The binder covers a surface of an M48 family metallopeptidase from Desulfovibrio made up of an exposed strand, the basic loop that follows it and a hydrophobic patch on the adjoining sheet. All structures and binding outcomes here come from computation, with no experimental measurement behind them.

Target: MTENTGQDEERPMQVEHFLLYGEERLSFRLVRRGTARGSIRIAVTPQGEIIVTADAATSLEAVEDVLQQRVRWLLETRERFQAQRAHALPRRFVGGETHFYLGRRHQLRIVDESEGKHVRLLRGRLVVPSRYPWSEEPAVLASRTEEIRRRLEAWYRQRAEEVLPQYFERMLPLVPWADRPPLRLVRMKARWGSCTSQGVVLLNPDLVRAPRHCIEYVILHELCHLREHRHSPFFWQLLAQVCPDWQARRAELDSMAEIWLGKEETGVLSVRGSV

Starting minibinder, 65 residues: GRRKIPIKLVEDYDGKTHYLIIEADFADDGKQYGEEIESTMPEEIYEEALDKMLDLLEKVFEAEQ

A model of the two together, with the target as the first chain:
């Protein structure tokens, strides 16, 4: 029996801890790994939860010392996610709702199928046909909402399949070591892109909602991984050569993701590696 | 039509079993589109898991022809 409808929630058995910083208490969850790796990893979830992973031998004092050394980052990241969540709205798929395409706002306009059967862009609007009129009857409204959601999803997928490879091709000449690597589109929950160990570049199709310069940044970032797989000082040097303003583009991408995608499509913005 | 087929990759790492589930969405024109449904893969092995998943996607695509 394949379980395809829900995510399995694994929770650590550890008791909740906190760190004092000035007059503020920063709660964190400590997860103990069964292996003796010796590293301490820190994550901040989009919900603002601080999760620390450490091996069984690492003392609580060592964990607290690492957290203190990174407390400014923890506070800034948590505040950023809180601000993003306060401004992000759940998608309702109703007329007038804002949906992003290539970084620009488009208002949803729902029309009868007699006006055409395809989703299209028109004068700053995303025009979506529906077989269902608006109705106060919950069953009809639910059917209408689901139809609009599905048609928009298909439209965005089609746009991603057409547009993202074009941006990929335009970036290739800027990267001298890139020898036309294969490109695949995979919607990943925690990443905008990835470069596999075999040199396949993956792009998240949700990128088609982001501004062009953010799309370019993600592509160039992954193309740099063809030469340096880790985020070493050499990697950042490569990236700066091909994308000198990458820090600004990354900051925009990180801060705006929930706005472009909506809350229900983003659960996590990745905090990568140890800090 | 597109066909949607969930594919699950399982890996052992650090004494624990992890998985990655991607729903493959095959178009008649041979293009491939995947959607991650769930992952418990640690970051250290996620890119290797993606490599293995891409191989599986190719095999499933060939079998569905």
């Amino acid at each position: 029996m394949t379980e395809n409808t829900g995510q399995d929630e694994e929770r650590p058995m550890q008791v909740e801890h906190f760190l004092l910083y000035g007059e503020e208490r920063l709660s964190f969850r400590l997860v103990r790994r069964g292996t003796a790796r010796g590293s301490i990893r820190i994550a901040v979830t989009p919900q603002g939860e601080i999760i620390v992973t450490a091996d069984a031998a690492t003392s609580l004092e060592a964990v607290e010392d690492v957290l203190q050394q990174r407390v400014r980052w923890l506070l800034e990241t948590r505040e950023r996610f809180q601000a993003q969540r306060a401004h992000a709205l759940p998608r309702r798929f109703v007329g007038g709702e804002t949906h992003f395409y290539l970084g620009r706002r488009h208002q949803l306009r729902i029309v009868d199928e007699s006006e055409g059967k395809h989703v299209r862009l028109l004068r700053g609007r995303l025009v979506v046909p529906s077989r269902y009129p608006w109705s106060e009857e919950p069953a009809v409204l639910a059917s209408r909402t689901e139809e609009i959601r599905r048609r928009l999803e298909a439209w965005y997928r089609q746009r991603a399949e057409e547009v993202l490879p074009q941006y990929f091709e335009r970036m290739l000449p800027l990267v001298p070591w890139a020898d036309r690597p294969p490109l695949r589109l995979v919607r990943m929950k925690a990443r905008w892109g990835s470069c596999t160990s075999q040199g396949v570049v993956l792009l998240n199709p949700d990128l088609v909602r982001a501004p062009r310069h953010c799309i370019e940044y993600v592509i160039l970032h992954e193309l740099c991984h063809l030469r340096e797989h880790r985020h070493s000082p050499f990697f950042w040097q490569l990236l700066a050569q091909v994308c000198p303003d990458w820090q600004a583009r990354r900051a925009e991408l990180d801060s705006m993701a929930e706005i472009w995608l909506g809350k229900e499509e983003t659960g996590v913005l990745s905090v990568r590696g140890s800090v | 039509g597109r066909r949607k087929i969930p594919i699950k990759l399982v890996e052992d790492y650090d004494g624990k079993t992890h998985y990655l589930i991607i729903e493959a969405d095959f178009a008649d024109d041979g293009k491939q589109y995947g959607e991650e449904i769930e992952s418990t893969m640690p970051e250290e092995i996620y890119e290797e898991a993606l490599d293995k998943m891409l191989d599986l996607l190719e095999k499933v695509f060939e079998a569905e022809q």

The binder's third strand pairs with the backbone of target Leu185 and Arg187, while its helix lies across target Val200 and Leu202.

## Variant 1: E44D

E44D makes a far poorer predicted binder than the starting design. In the binder's loop, Glu44 forms a salt bridge with target Arg41. Aspartate keeps the charge but is one methylene shorter, so it may fall out of reach, although the variant has no reliable pose in which to check this.

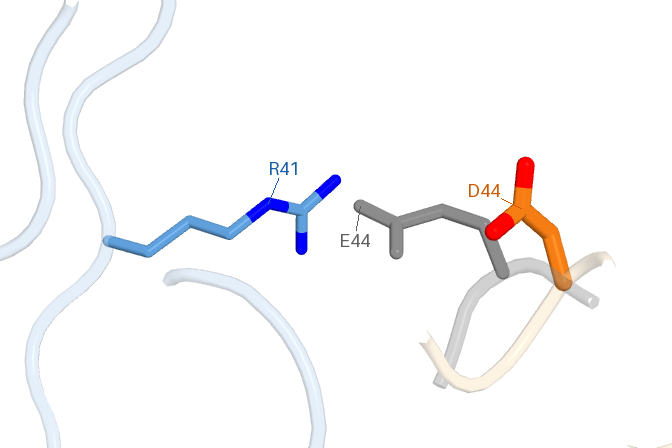
E44D on the earlier pose near target Arg41, with the old side chain gray, the new one orange and target residues blue. The close-ups each come from a single predicted structure, whose polar contacts are dashed; a bond that most other predictions lack is treated as absent in the text.

## Variant 2: D55S

With D55S, predicted binding is essentially unchanged, and the substitution is not kept. Asp55 on the binder's helix only grazes target Gln198, and serine finds no lasting partner. The pose shifts, but there seems to be little to lose here.

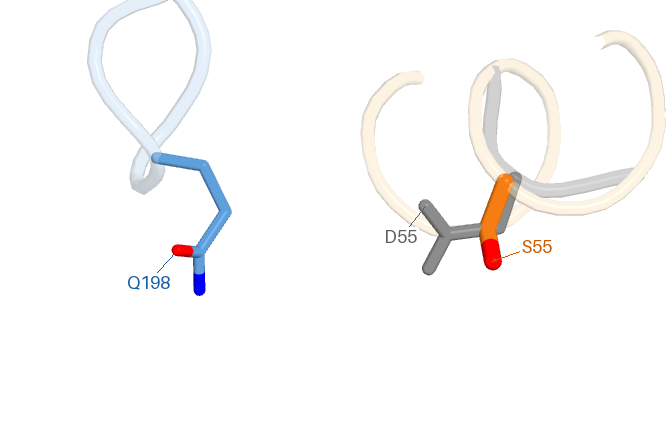
D55S beside target Gln198.

## Variant 3: E36W

The E36W variant is a much poorer predicted binder. Binder Glu36, in the third strand, hydrogen bonds backbone to backbone with target Arg187 and rests against Met188 and Lys189. With tryptophan the binder cannot be placed confidently, perhaps because the bulky ring disturbs the strand pairing.

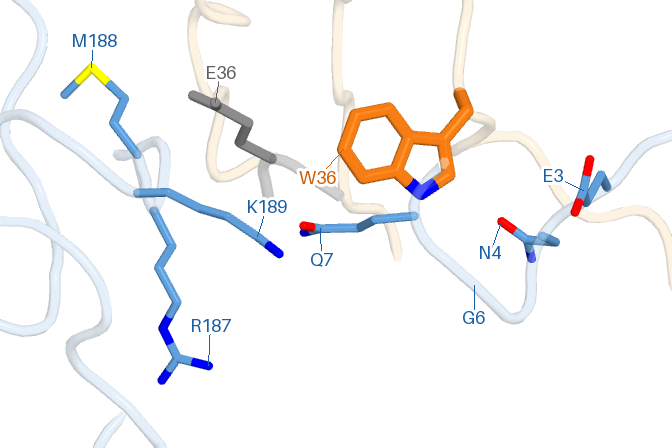
E36W on the earlier pose, with target Arg187, Met188 and Lys189.

## Variant 4: P6L+E47S

Together, P6L+E47S give a poorer predicted binder, with no dependable pose. Pro6 in the binder's first strand has no persistent target contact, whereas Glu47 on its helix forms a salt bridge with target Arg191 and a hydrogen bond to His229. Losing that carboxylate is a plausible cause, but neither substitution is tested alone.

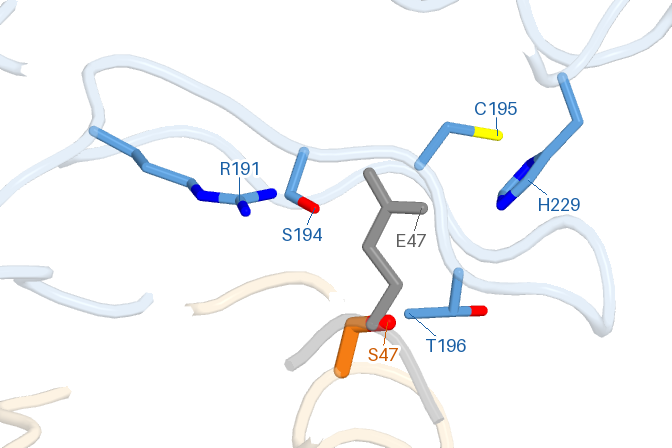
E47S on the earlier pose, near target Arg191 and His229.

## Variant 5: E38Q

E38Q yields a far poorer predicted binder. Glu38, in the binder's third strand, makes no sustained contact with the target, yet glutamine leaves the complex poorly defined. The contacts do not explain this, though losing negative charge near a basic surface may contribute.

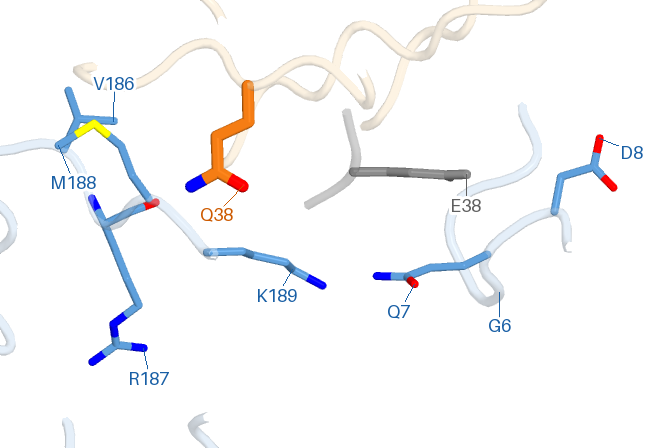
E38Q on the earlier pose, near target Arg187 and Lys189.

## Variant 6: R2K+D25E

R2K+D25E is a far better predicted binder and replaces the start as the best design so far. In the binder's first strand, Lys2 stays near the like-charged target Arg157 and lacks the salt bridge Arg2 makes with target Glu161. In the second strand, the longer Glu25 preserves the bridge to Arg157.

The pose also shifts. Binder Tyr46 moves from target Arg191 to Ala190, and binder Leu50 from target Leu202 to Arg191. Binder Asp51 gains a salt bridge with Arg191, while binder Glu36 leaves target Met188. This reseating may account for the gain, which cannot be assigned to either substitution alone.

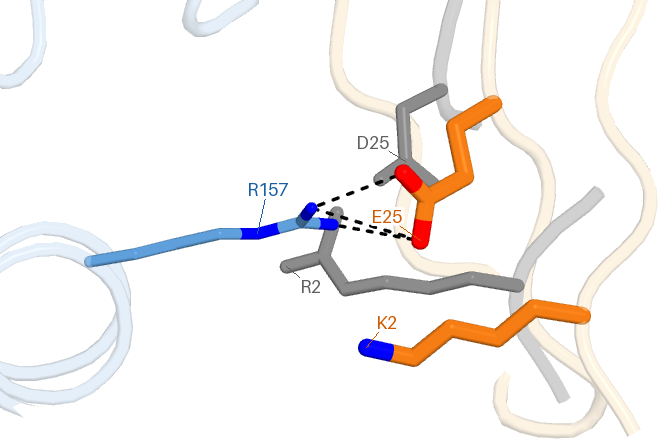
R2K+D25E around target Arg157, with the old binder laid onto the new pose.

## Variant 7: Y46E

Against this new baseline, Y46E is a much poorer predicted binder. Tyr46 on the binder's helix sits against target Ala190, and with glutamate no convincing pose emerges. A carboxylate is probably a bad replacement for an aromatic ring on this small nonpolar surface, even with basic residues nearby.

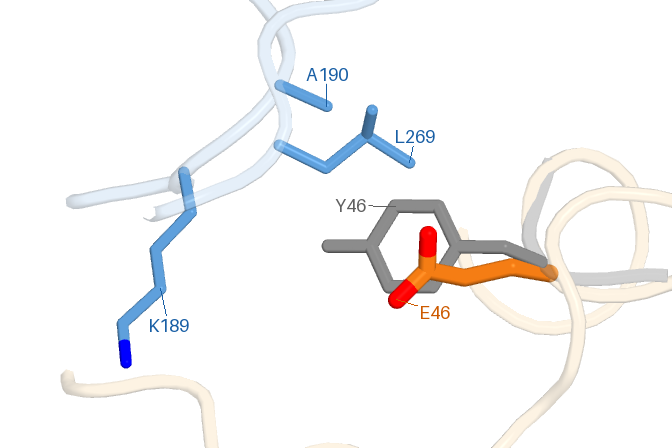
Y46E on the earlier pose, beside target Lys189 and Ala190.

## Variant 8: E47D

E47D produces a better predicted binder and is carried forward. On the binder's helix, Asp47 retains glutamate's salt bridge with target Arg191 and adds a hydrogen bond from its own backbone to that residue. The shorter acid may let the arginine settle closer to the helix.

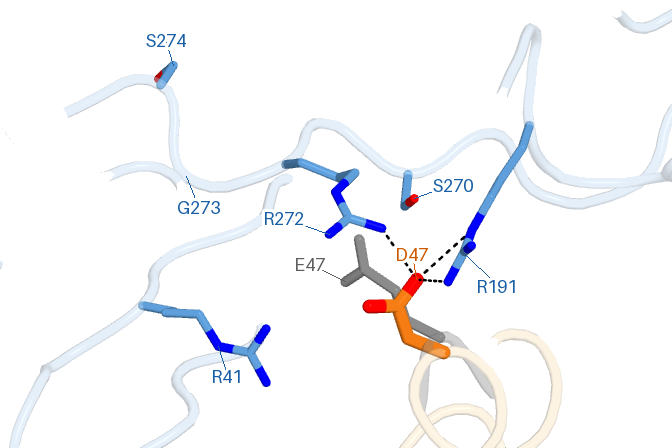
E47D with target Arg191 and Arg41.

## Variant 9: E58V

Adding E58V gives a better predicted binder, now the best design so far. Glu58 on the binder's helix forms a salt bridge with target Arg184 and touches Val200. Valine gives up the bridge but nestles against target Thr196, Gln198 and Val200. Compact nonpolar packing seems to be worth more here than an ion pair that must compete with water.

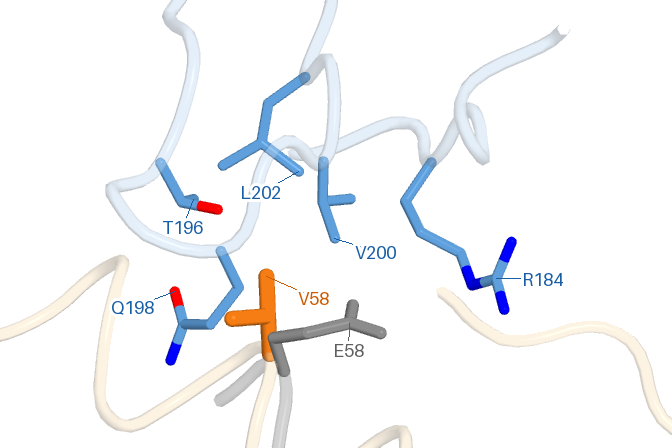
E58V among target Arg184, Thr196, Gln198 and Val200.

## Variant 10: E44D

On this background, E44D is neither a better nor a poorer predicted binder, so glutamate stays. Binder Glu44 now lies against target Arg29 and Val31, forming a salt bridge with the arginine, and aspartate keeps only the Val31 contact. That bridge appears dispensable. The contrast with variant 1 may reflect the loop's different partners or firmer anchoring elsewhere.

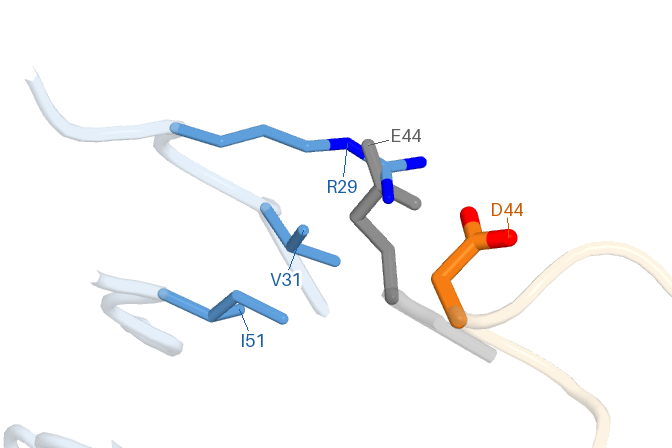
E44D near target Arg29, Val31 and Ile51.

## Variant 11: F61I

F61I is a poorer predicted binder. Late in the binder's helix, both side chains touch target Arg184, but with isoleucine the pose shifts and binder Glu44 loses its bridge to target Arg29 and its contact with Val31. A flat ring may seat against arginine better than a branched side chain does.

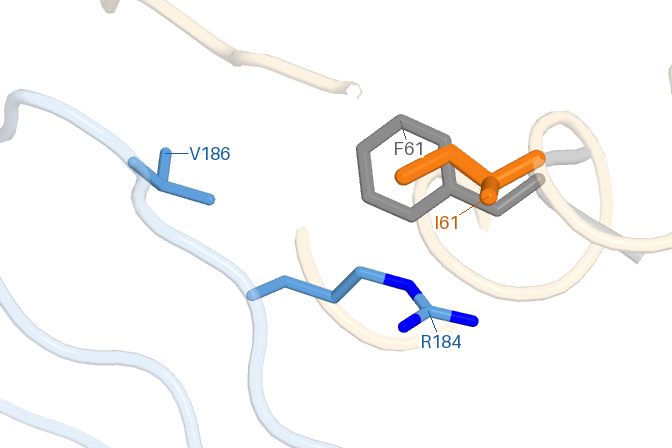
F61I beside target Arg184 and Val186.

## Variant 12: L54V

L54V leaves a far poorer predicted binder. From the binder's helix, Leu54 reaches target Met188 and Leu202. Valine keeps Leu202 but trades Met188 for Thr196, and the same Glu44 contacts disappear. It is probably too short to fill this hydrophobic site, and it also favors helices less than leucine does.

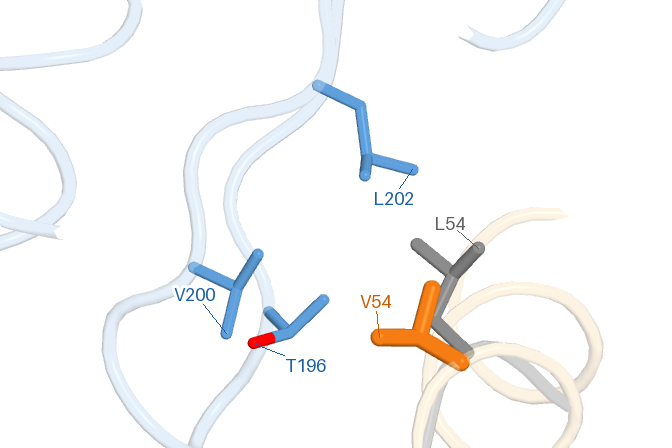
L54V near target Thr196, Val200 and Leu202, with the old binder laid onto the new pose.

## Variant 13: E36D

With E36D, the design is a poorer predicted binder. Binder Asp36 still pairs with the backbone of target Arg187 and touches Lys189, but loses glutamate's hydrogen bond to the Lys189 backbone. The bridge from binder Glu44 to target Arg29 also goes. Taken with E36W, this suggests that the strand position needs both reach and a slender polar side chain.

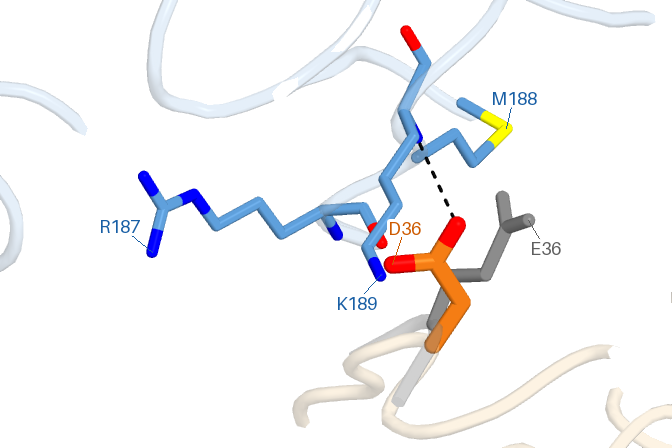
E36D alongside target Arg187, Met188 and Lys189.

## Variant 14: E43T

E43T turns out to be a much poorer predicted binder. Glu43 in the binder's loop sits near target Glu49, so removing its charge might be expected to relieve repulsion, yet the threonine variant has no trustworthy pose. The contacts offer no explanation.

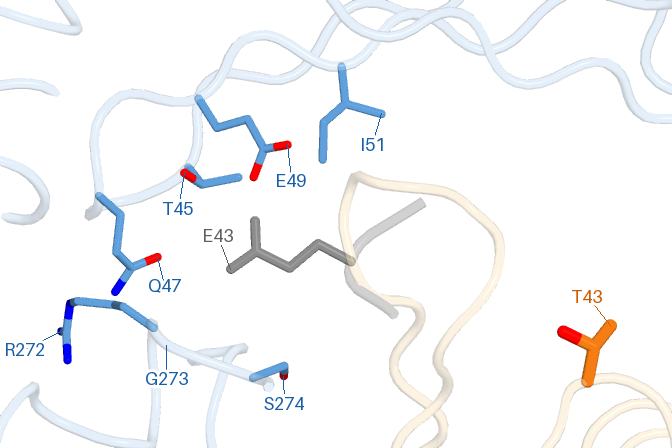
E43T on the earlier pose, near target Thr45, Gln47 and Glu49.

## Variant 15: E44R

E44R is a far poorer predicted binder. Binder Glu44 pairs with target Arg29 and leans on Val31, whereas with arginine the placement becomes uncertain. Since aspartate is tolerated on this background without the salt bridge, charge repulsion or added bulk is a likelier cause than the missing bridge.

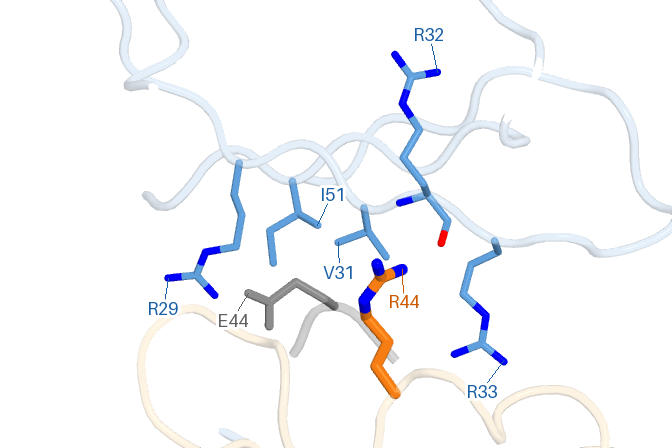
E44R on the earlier pose, near target Arg29, Val31 and Arg33.

## What the predictions favor

The best design overall is variant 9, which carries R2K+D25E+E47D+E58V and is a far better predicted binder than the start.

Final sequence: GKRKIPIKLVEDYDGKTHYLIIEAEFADDGKQYGEEIESTMPEEIYDEALDKMLDLLVKVFEAEQ

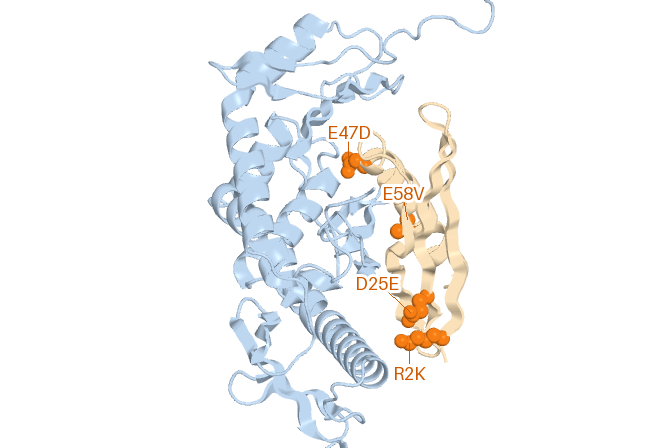
The final complex, with the target pale blue, the binder pale orange and side chains that differ from the start as orange spheres.

The predictions favor a binder that pairs with the target's exposed strand through Gly34 and Glu36 and meets its arginines with acids. Binder Glu25 faces target Arg157, binder Glu35 faces Arg187, and binder Asp47 and Asp51 face Arg191. Length matters, with glutamate preferred at 36 and aspartate at 47.

Along the binder's helix, they favor well-fitted nonpolar contacts: aromatic rings at 46 and 61 against target Ala190 and Arg184, leucine at 54 against Met188 and Leu202, and valine at 58 beside Val200.

They disfavor a bulky ring at binder position 36, an acid at 46, a shorter side chain at 54 and arginine at 44. Binder Glu38 and Glu43 are also best left alone, since the neutral replacements tried sharply weaken predicted binding even though neither acid has an obvious favorable partner.